The target is a helix-turn-helix domain-containing protein from Priestia, and the sequence used here may represent just one domain of it.

Target sequence: MTFEQMLKDALEEALAPIKRDIEELKSASSLSKYGPVLTVTELMDFLKIGRTKATELVSRPDFPVIRACGIKVPTHLLMEWIEQNTEWVQHNTKYFNQAVM

The site is largely helical, with an adjoining loop, and the binder is an antibody Fv with a heavy chain (HC) and a light chain (LC).

Starting binder: VH: EVKLVESGGGLVKPGGSLKLSCAASGFTLSDYSMSWVRQTADKRLEWVASIDIGDFILYSGSVKGRFTISRDIARNILYLQMSSLRSEDTAMYYCARDNIFYRYFEYWGQGTLVTVSA VL: DVVVTQTPLSLPVSLGDQASISCRSSQSVLGIFGTNLLEWYLQKPGQSPKLLIYKASDRLSGVPDRFSGSGSGTDFTLKISRVEAEDLGVYYCFQRLQGSYTFGGGTKLEIK

Backbone model:
């Protein structure tokens, strides 16, 4: 096993709890614990992130928000965003260790 | 009209440094995820680095610790600072912009050639 | 690291033939919500690569329906039902789920 492969294996191991937490998010969404849209507070609970992270996230042009009646996040579009941004979720949510910084 | 123009390539000795630029027009650079992708003479493509809208950065294992991706929002330019260059870094370097909703390389520049040779 | 293997490396065809290109990833590219994070690009001579297919099977707007992508997890196929001269070039698959995102080695589609 090369040195590079050893480092990659160690990173994979450090990210395993993060992948587990993503599966938990999928389960919660599948069970309709939240409605068809989320408030910012529900987004914080769903991703287990603080207000600073949530504010940054909803300000991104690529993040799915509805702004007509305050900030609302369509749940199905959020799932799609998470899947397209798995590395961000793994590094930026409160349940994940900051293994790569 | 979206346009990406890479520059800064050239001949450099092993162990040297080089800074690539990608001038973006037709869009605001900070609104999109951007990447560097390189192509070696044998036509193999290799993803090098990405920077997302929120400045979250990823590097390929082959360049991590040696290359730094960054951007100048005011000038609308993406950069790749390369150091500790090796012969295997010889390639055509493309910058690419993701589609905003689906992470795929929607627009590419024409590339800038980097040659690392003694 | 994820290894992405394309076969064949060279695919000679006559115009009008069907072409089939295989892409195999050493690790699954199936996302947690069921999307395969796999893309297909075509690079024509003298040009930069261009997207054909994303999410394994979704054609980019403007890509002819003779192109189709299929597969899931680790095994993927790009099919061209009737090859035209404009389809010649090098095809690459690309995985975007696993960190250190990875291109396949390429498949050159050329006239027999």
């Amino acid at each position: 096993m090369t040195f590079e492969q050893m480092l990659k294996d160690a990173l994979e191991e450090a990210l395993a709890p993060i992948k587990r937490d993503i599966e938990e998010l999928k389960s919660a969404s599948s069970l309709s614990k939240y409605g068809p849209v989320l408030t910012v507070t529900e987004l914080m609970d769903f991703l287990k992130i603080g207000r600073t992270k949530a504010t940054e996230l909803v300000s991104r042009p690529d993040f799915p928000v509805i702004r007509a009646c305050g900030i609302k996040v369509p749940t199905h579009l959020l799932m799609e965003w998470i899947e397209q941004n798995t590395e961000w979720v793994q590094h930026n949510t409160k349940y994940f260790n900051q293994a790569v910084m | 009209e979206v346009k990406l123009v890479e520059s800064g390539g050239g001949l450099v000795k092993p162990g040297g440094s080089l800074k690539l630029s990608c001038a973006a027009s037709g869009f605001t650079l900070s609104d999109y995820s951007m990447s560097w992708v390189r192509q070696t003479a044998d036509k193999r493509l290799e993803w090098v680095a990405s920077i997302d809208i929120g400045d979250f950065i990823l590097y390929s294992g082959s360049v991590k610790g040696r290359f730094t991706i960054s951007r100048d929002i005011a000038r609308n330019i993406l950069y790749l600072q390369m150091s500790s260059l090796r012969s295997e870094d010889t390639a055509m370097y493309y910058c690419a912009r993701d589609n905003i909703f689906y992470r795929y390389f929607e627009y590419w520049g024409q590339g800038t050639l980097v040659t690392v040779s003694a | 690291d994820v290894v992405v293997t394309q076969t064949p490396l060279s695919l000679p065809v006559s115009l009008g033939d069907q072409a089939s290109i295989s892409c195999r990833s050493s690790q699954s590219v199936l996302g947690i919500f069921g999307t395969n994070l796999l893309e297909w690009y075509l690079q024509k001579p003298g040009q930069s690569p261009k997207l054909l297919i994303y999410k394994a099977s979704d054609r980019l707007s403007g890509v002819p329906d003779r192109f189709s992508g299929s597969g899931s997890g680790t095994d993927f196929t790009l099919k061209i039902s009737r090859v035209e001269a404009e389809d010649l070039g090098v095809y690459y698959c690309f995985q975007r789920l696993q960190g250190s995102y990875t291109f396949g080695g390429g498949t050159k589609l050329e006239i027999k």

Numbering is sequential along each chain, and residues without an HC or LC label belong to the target. At the start, the HC meets the Arg60 to Asp62 loop and reaches Gln84, Asn85, Glu87, Trp88 and His91, while the first LC binding loop, CDR-L1, gathers around Glu83. All structures and outcomes here are computed predictions, not assay results. Each candidate is compared with the parent sequence, the best design up to that point.

## Candidate 1

The predicted effect of LC p.Gly31Glu/p.Phe33Trp on binding, judged against the parent sequence, is a large reduction. In the parent, LC Gly31 grazes Glu83, while LC Phe33 rests against Met79, Ile82 and Glu83. The candidate cannot be placed reliably on the target. Repulsion between two glutamates and crowding by the larger ring are both plausible, but cannot be separated.

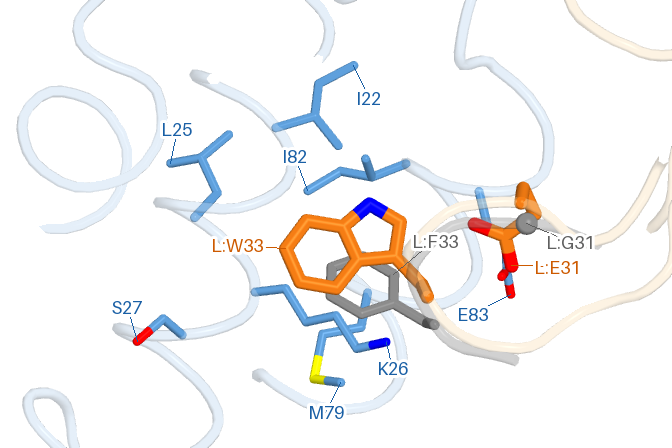
LC p.Gly31Glu/p.Phe33Trp is laid onto the parent pose near Met79, Ile82 and Glu83, with old side chains gray, new ones orange and target residues blue. Throughout, dashed lines are the polar contacts of just the one model drawn; the text follows the consensus of the predictions, so the two can differ.

## Candidate 2

Consider LC p.Ile32Leu/p.Leu37Lys. Relative to the parent sequence, modelled affinity is sharply lowered. Within CDR-L1, LC Ile32 originally contacts Ile22 and forms a backbone hydrogen bond to Glu83, and LC Leu37 skims Glu83 and Gln84. No dependable complex emerges, so the cause is unclear, although lysine is the greater chemical departure.

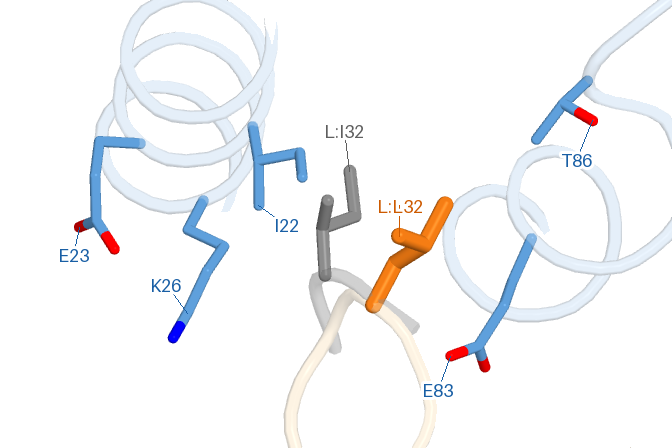
LC p.Ile32Leu is shown with Ile22, Lys26 and Glu83.

## Candidate 3

HC p.Phe101Arg, compared with the parent sequence, is predicted to enhance affinity. This CDR-H3 phenylalanine only brushes Pro61, Asp62 and Gln84, and in a shifted pose the arginine brushes just Gln84. These contacts do not explain the gain, though a more polar side chain may suit so loosely packed a position. The mutation is carried forward.

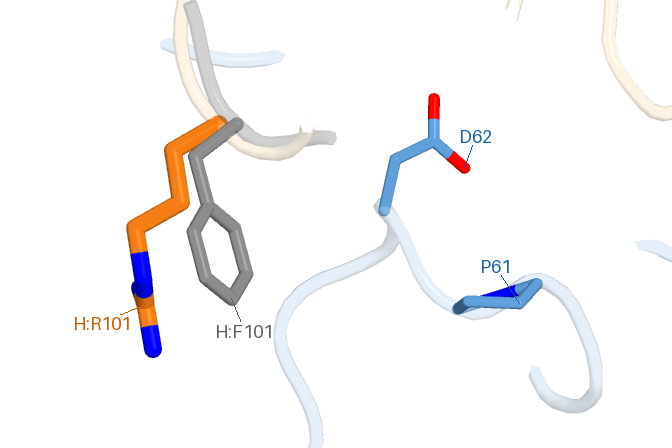
HC p.Phe101Arg is shown with Pro61 and Asp62.

## Candidate 4

In a word, the prediction for LC p.Thr35Ser/p.Leu37Phe is worse. LC Ser35 keeps the hydrogen bonding to Glu83 but, lacking threonine's methyl group, no longer packs against it. As the pose moves, LC Phe37 settles against Glu83 and Gln84, and HC Arg103 gains a hydrogen bond to the Gln84 backbone. The added contacts apparently fail to offset the lost packing or the rearrangement, and the parent stays.

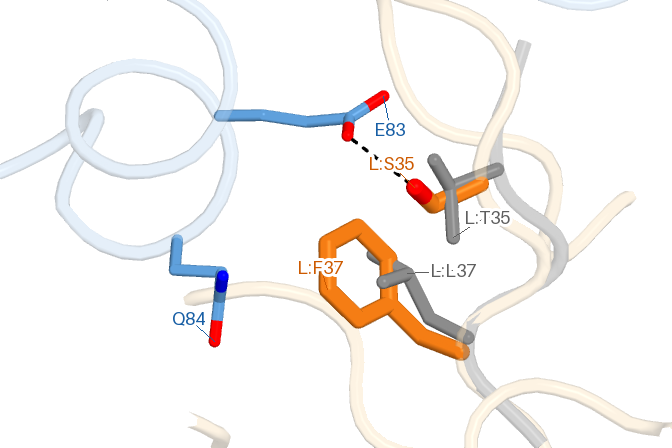
LC p.Thr35Ser/p.Leu37Phe is shown with Glu83 and Gln84, the old binder laid onto the new pose.

## Candidate 5

The candidate bearing HC p.Asp31Tyr/p.Asp52Gln/p.Arg101Thr and LC p.Gln98Asn shows greatly reduced binding in the model. In the parent, HC Asp31 lies against Pro61 and HC Asp52 forms a salt bridge with Arg60. HC Arg101 and LC Gln98 are peripheral, the latter beside Thr86 and Glu87. Neutral glutamine cannot keep the salt bridge, a reasonable suspect, but with four mutations and no trustworthy pose the cause stays open.

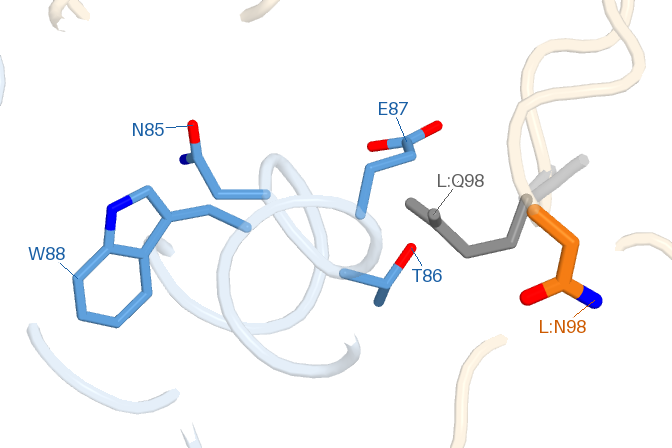
LC p.Gln98Asn is shown with Asn85, Thr86, Glu87 and Trp88.

## Candidate 6

Introduced together, HC p.Tyr102Phe/p.Arg103Gln and LC p.Ile32Pro/p.Leu37Phe give a computed affinity that is severely compromised. In the parent, HC Tyr102 and HC Arg103 press on Gln84, and the arginine hydrogen-bonds to Asn85. LC Ile32 contacts Phe96 and makes a backbone hydrogen bond to Glu83, which LC Leu37 just reaches. Proline may distort CDR-L1 and glutamine may fall short of the arginine's partners, but no reliable structure is available to distinguish these ideas.

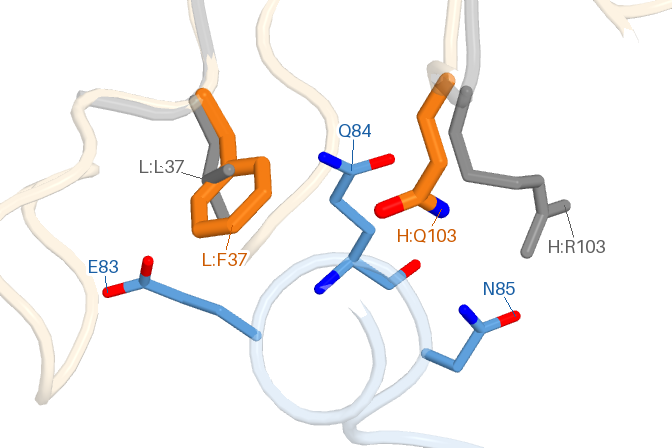
HC p.Arg103Gln and LC p.Leu37Phe are laid onto the parent pose beside Glu83, Gln84 and Asn85.

## Candidate 7

The expected effect of HC p.Arg103Leu on binding is a steep reduction. The parent's CDR-H3 arginine packs against Gln84, makes a backbone hydrogen bond to it and also hydrogen-bonds to Asn85. With leucine, the binder finds no convincing position. Because this mutation stands alone, it suggests that the site depends on a long, hydrogen-bonding side chain here.

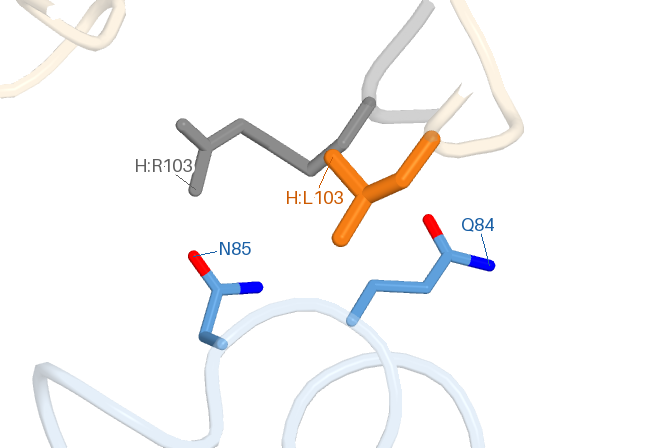
HC p.Arg103Leu is shown with Gln84 and Asn85.

## Candidate 8

Consider HC p.Ile53Pro/p.Ile100Asn. Relative to the parent sequence, predicted affinity is raised. Both isoleucines lie against the target loop. After a shift in pose, HC Pro53 still meets Arg60 and Asp62, HC Asn100 meets Asp62, and both release Pro61. Proline may steady CDR-H2, and asparagine may suit the charged surface better than isoleucine does. Neither can be credited alone, and both are carried forward.

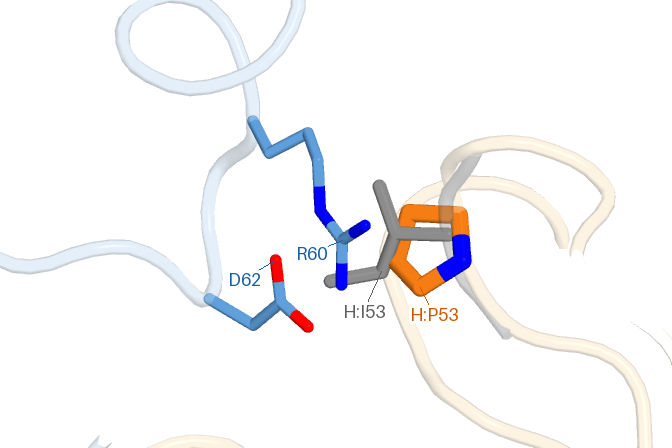
HC p.Ile53Pro is shown with Arg60 and Asp62, the old binder laid onto the new pose.

## Candidate 9

HC p.Phe56Ser with LC p.Phe33Tyr is predicted to reduce affinity. HC Phe56 packs against Glu87, Trp88 and His91, whereas serine scarcely reaches Trp88. LC Tyr33 keeps the contacts with Met79, Ile82 and Glu83, loses Lys26 and adds a hydrogen bond to Tyr95. The pose moves, and HC Pro53 leaves Arg60. Loss of the HC ring is a likely cost, though the pairing leaves this unproven.

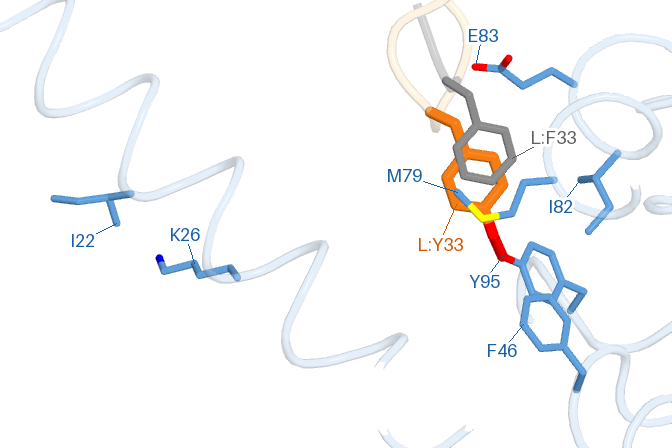
LC p.Phe33Tyr is shown with Lys26, Met79, Ile82, Glu83 and Tyr95.

## Candidate 10

For HC p.Asp98Ser/p.Tyr102Ser with LC p.Gly31Ala/p.Ile32Glu, the computed verdict in a word is better. LC Ala31 packs against Glu83, which glycine only grazes, and LC Glu32 exchanges a backbone hydrogen bond to Glu83 for packing and a hydrogen bond with Tyr95. HC position 98 has no stable target contact before or after, and HC position 102 remains marginal.

In the altered pose, LC Leu97 gains contact with Thr86 and LC Tyr101 with Glu87, while HC Arg103 loses its backbone hydrogen bond to Gln84. The contacts point toward the LC mutations without isolating them. All four are carried forward.

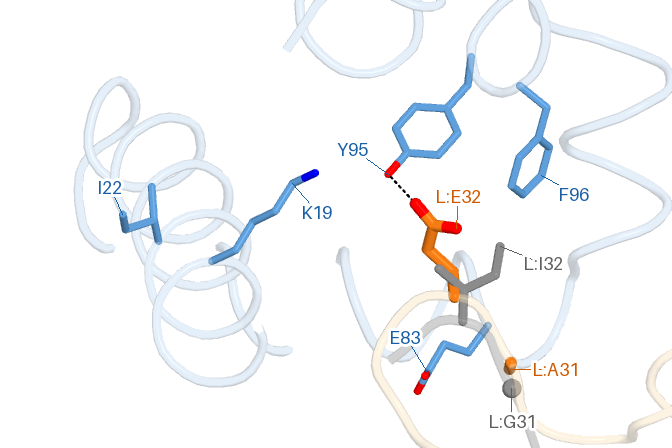
LC p.Gly31Ala/p.Ile32Glu is shown with Glu83, Tyr95 and Phe96.

## Candidate 11

The candidate combining HC p.Pro53Lys and LC p.Lys55Asn shows much weaker predicted binding. HC Lys53 keeps proline's contact with Asp62 and adds a salt bridge to it, but brings positive charge close to Arg60. In CDR-L2, LC Asn55 replaces faint contacts at Glu80 and Gln84 with a hydrogen bond to Gln84. Repulsion from Arg60, or removal of a lysine near Glu80, may outweigh the new bonds.

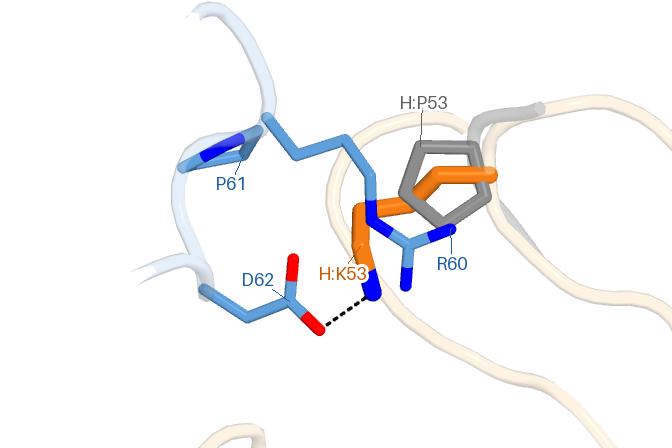
HC p.Pro53Lys is shown with Arg60, Pro61 and Asp62.

## Candidate 12

Introduced into the binder, LC p.Phe33Ile gives a modelled affinity that is badly compromised. Isoleucine retains the packing and backbone hydrogen bond at Glu83 but loses Met79 and Ile82. The pose shifts, LC Glu32 parts from Tyr95, and LC Gly34 loses its backbone hydrogen bond to Glu83. The aromatic ring appears to anchor CDR-L1 in a way that a shorter, branched hydrophobic side chain cannot.

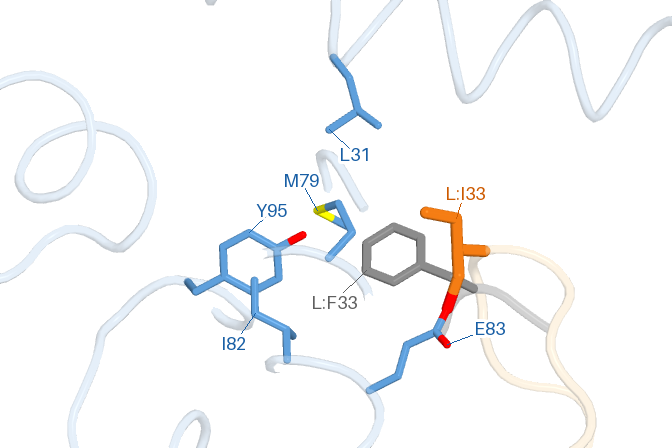
LC p.Phe33Ile is shown with Met79, Ile82, Glu83 and Tyr95.

## Candidate 13

The predicted effect of HC p.Asp52Trp/p.Asn100Lys with LC p.Lys55Arg/p.Gly99Arg is a large reduction in binding. In the parent, HC Asp52 pairs with Arg60, HC Asn100 contacts Asp62, LC Lys55 skirts Glu80 and Gln84, and LC Gly99 makes a backbone hydrogen bond to Glu87. Every replacement is bulkier, and tryptophan cannot form the salt bridge. Either feature could matter, but the candidate's pose is too uncertain to tell.

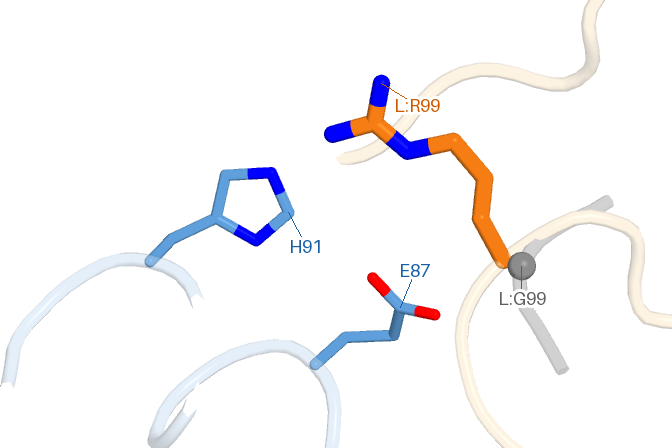
LC p.Gly99Arg is laid onto the parent pose beside Glu87 and His91.

## Candidate 14

Consider HC p.Arg101Tyr. Relative to the parent sequence, computed affinity is neither appreciably raised nor lowered. HC Arg101 by now forms a salt bridge with Glu80, whereas tyrosine merely brushes Gln84. The bridge seems to contribute little, as is common when water competes for the charges. The parent keeps its arginine.

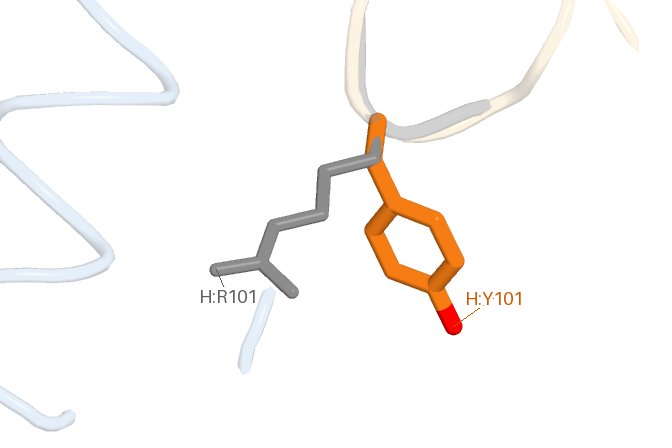
HC p.Arg101Tyr is shown with the old binder laid onto the new pose and no target residue near enough to draw.

## Candidate 15

HC p.Ser102Tyr, compared with the parent sequence, is predicted to roughly preserve affinity. Serine lightly touches Gln84, and the restored tyrosine rests against Glu80 without evident benefit. This reversal suggests that the gain in candidate 10 comes from among its other three mutations. HC Ser102 is retained.

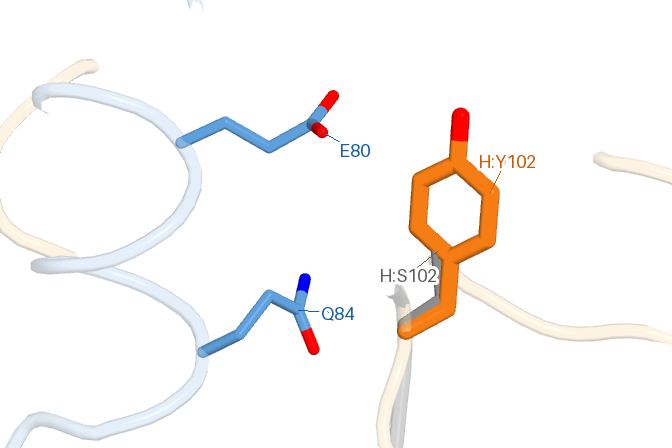
HC p.Ser102Tyr is shown with Glu80 and Gln84.

## Candidate 16

Summed up in a word, HC p.Phe56Met is modelled as worse. Methionine reaches the same partners as phenylalanine, namely Glu87, Trp88 and His91, although LC Leu97 loses contact with Thr86. A flat, rigid ring probably fits this partly aromatic surface better than a flexible chain, a reading consistent with candidate 9. The parent is unchanged.

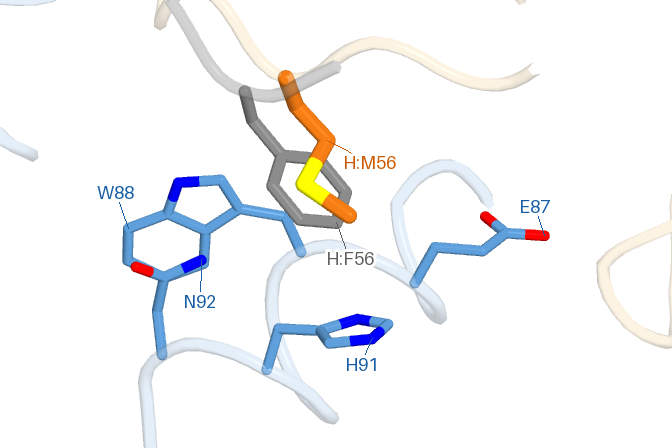
HC p.Phe56Met is shown with Glu87, Trp88, His91 and Asn92.

## The resulting design

Candidate 10 is the best design overall, with predicted binding far better than that of the starting binder. It carries HC p.Ile53Pro/p.Asp98Ser/p.Ile100Asn/p.Phe101Arg/p.Tyr102Ser and LC p.Gly31Ala/p.Ile32Glu, and its interface is modelled with confidence.

Final binder: VH: EVKLVESGGGLVKPGGSLKLSCAASGFTLSDYSMSWVRQTADKRLEWVASIDPGDFILYSGSVKGRFTISRDIARNILYLQMSSLRSEDTAMYYCARSNNRSRYFEYWGQGTLVTVSA VL: DVVVTQTPLSLPVSLGDQASISCRSSQSVLAEFGTNLLEWYLQKPGQSPKLLIYKASDRLSGVPDRFSGSGSGTDFTLKISRVEAEDLGVYYCFQRLQGSYTFGGGTKLEIK

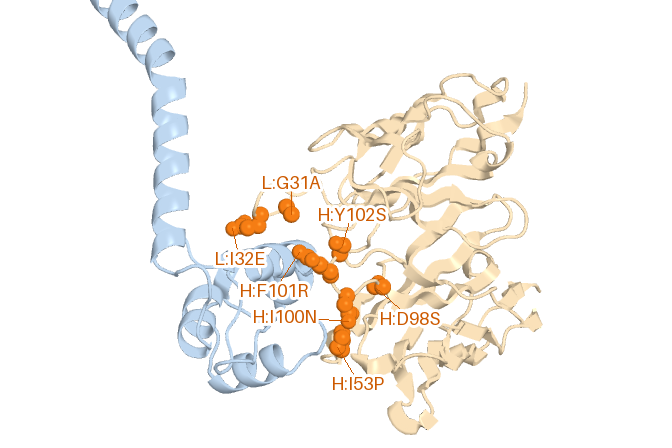
The whole final complex is shown with the target pale blue, the binder pale orange and side chains that differ from the start as orange spheres.

The predictions most clearly favor three residues, each tested by a single mutation: LC Phe33 against Met79 and Ile82, HC Phe56 against Glu87, Trp88 and His91, and HC Arg103 at Gln84 and Asn85. In the final model, that arginine also forms a salt bridge with Asp62, despite lying near Arg60.

With less certainty, since the mutations come in groups, they favor a small LC Ala31 and a hydrogen-bonding LC Thr35 at Glu83, a polar LC Glu32 at Tyr95, an acidic HC Asp52 opposite Arg60, and compact HC Pro53 and HC Asn100 beside Asp62. HC positions 101 and 102 are more permissive, each accepting tyrosine.

The predictions disfavor replacing either anchoring ring or HC Arg103 with an aliphatic side chain. More tentatively, they disfavor lysine at HC position 53 near Arg60, replacement of LC Leu37, and bulk at LC Gly99. An added hydrogen bond or salt bridge does not by itself improve predicted affinity, and the favored designs adjust the surrounding residues while leaving the anchors intact.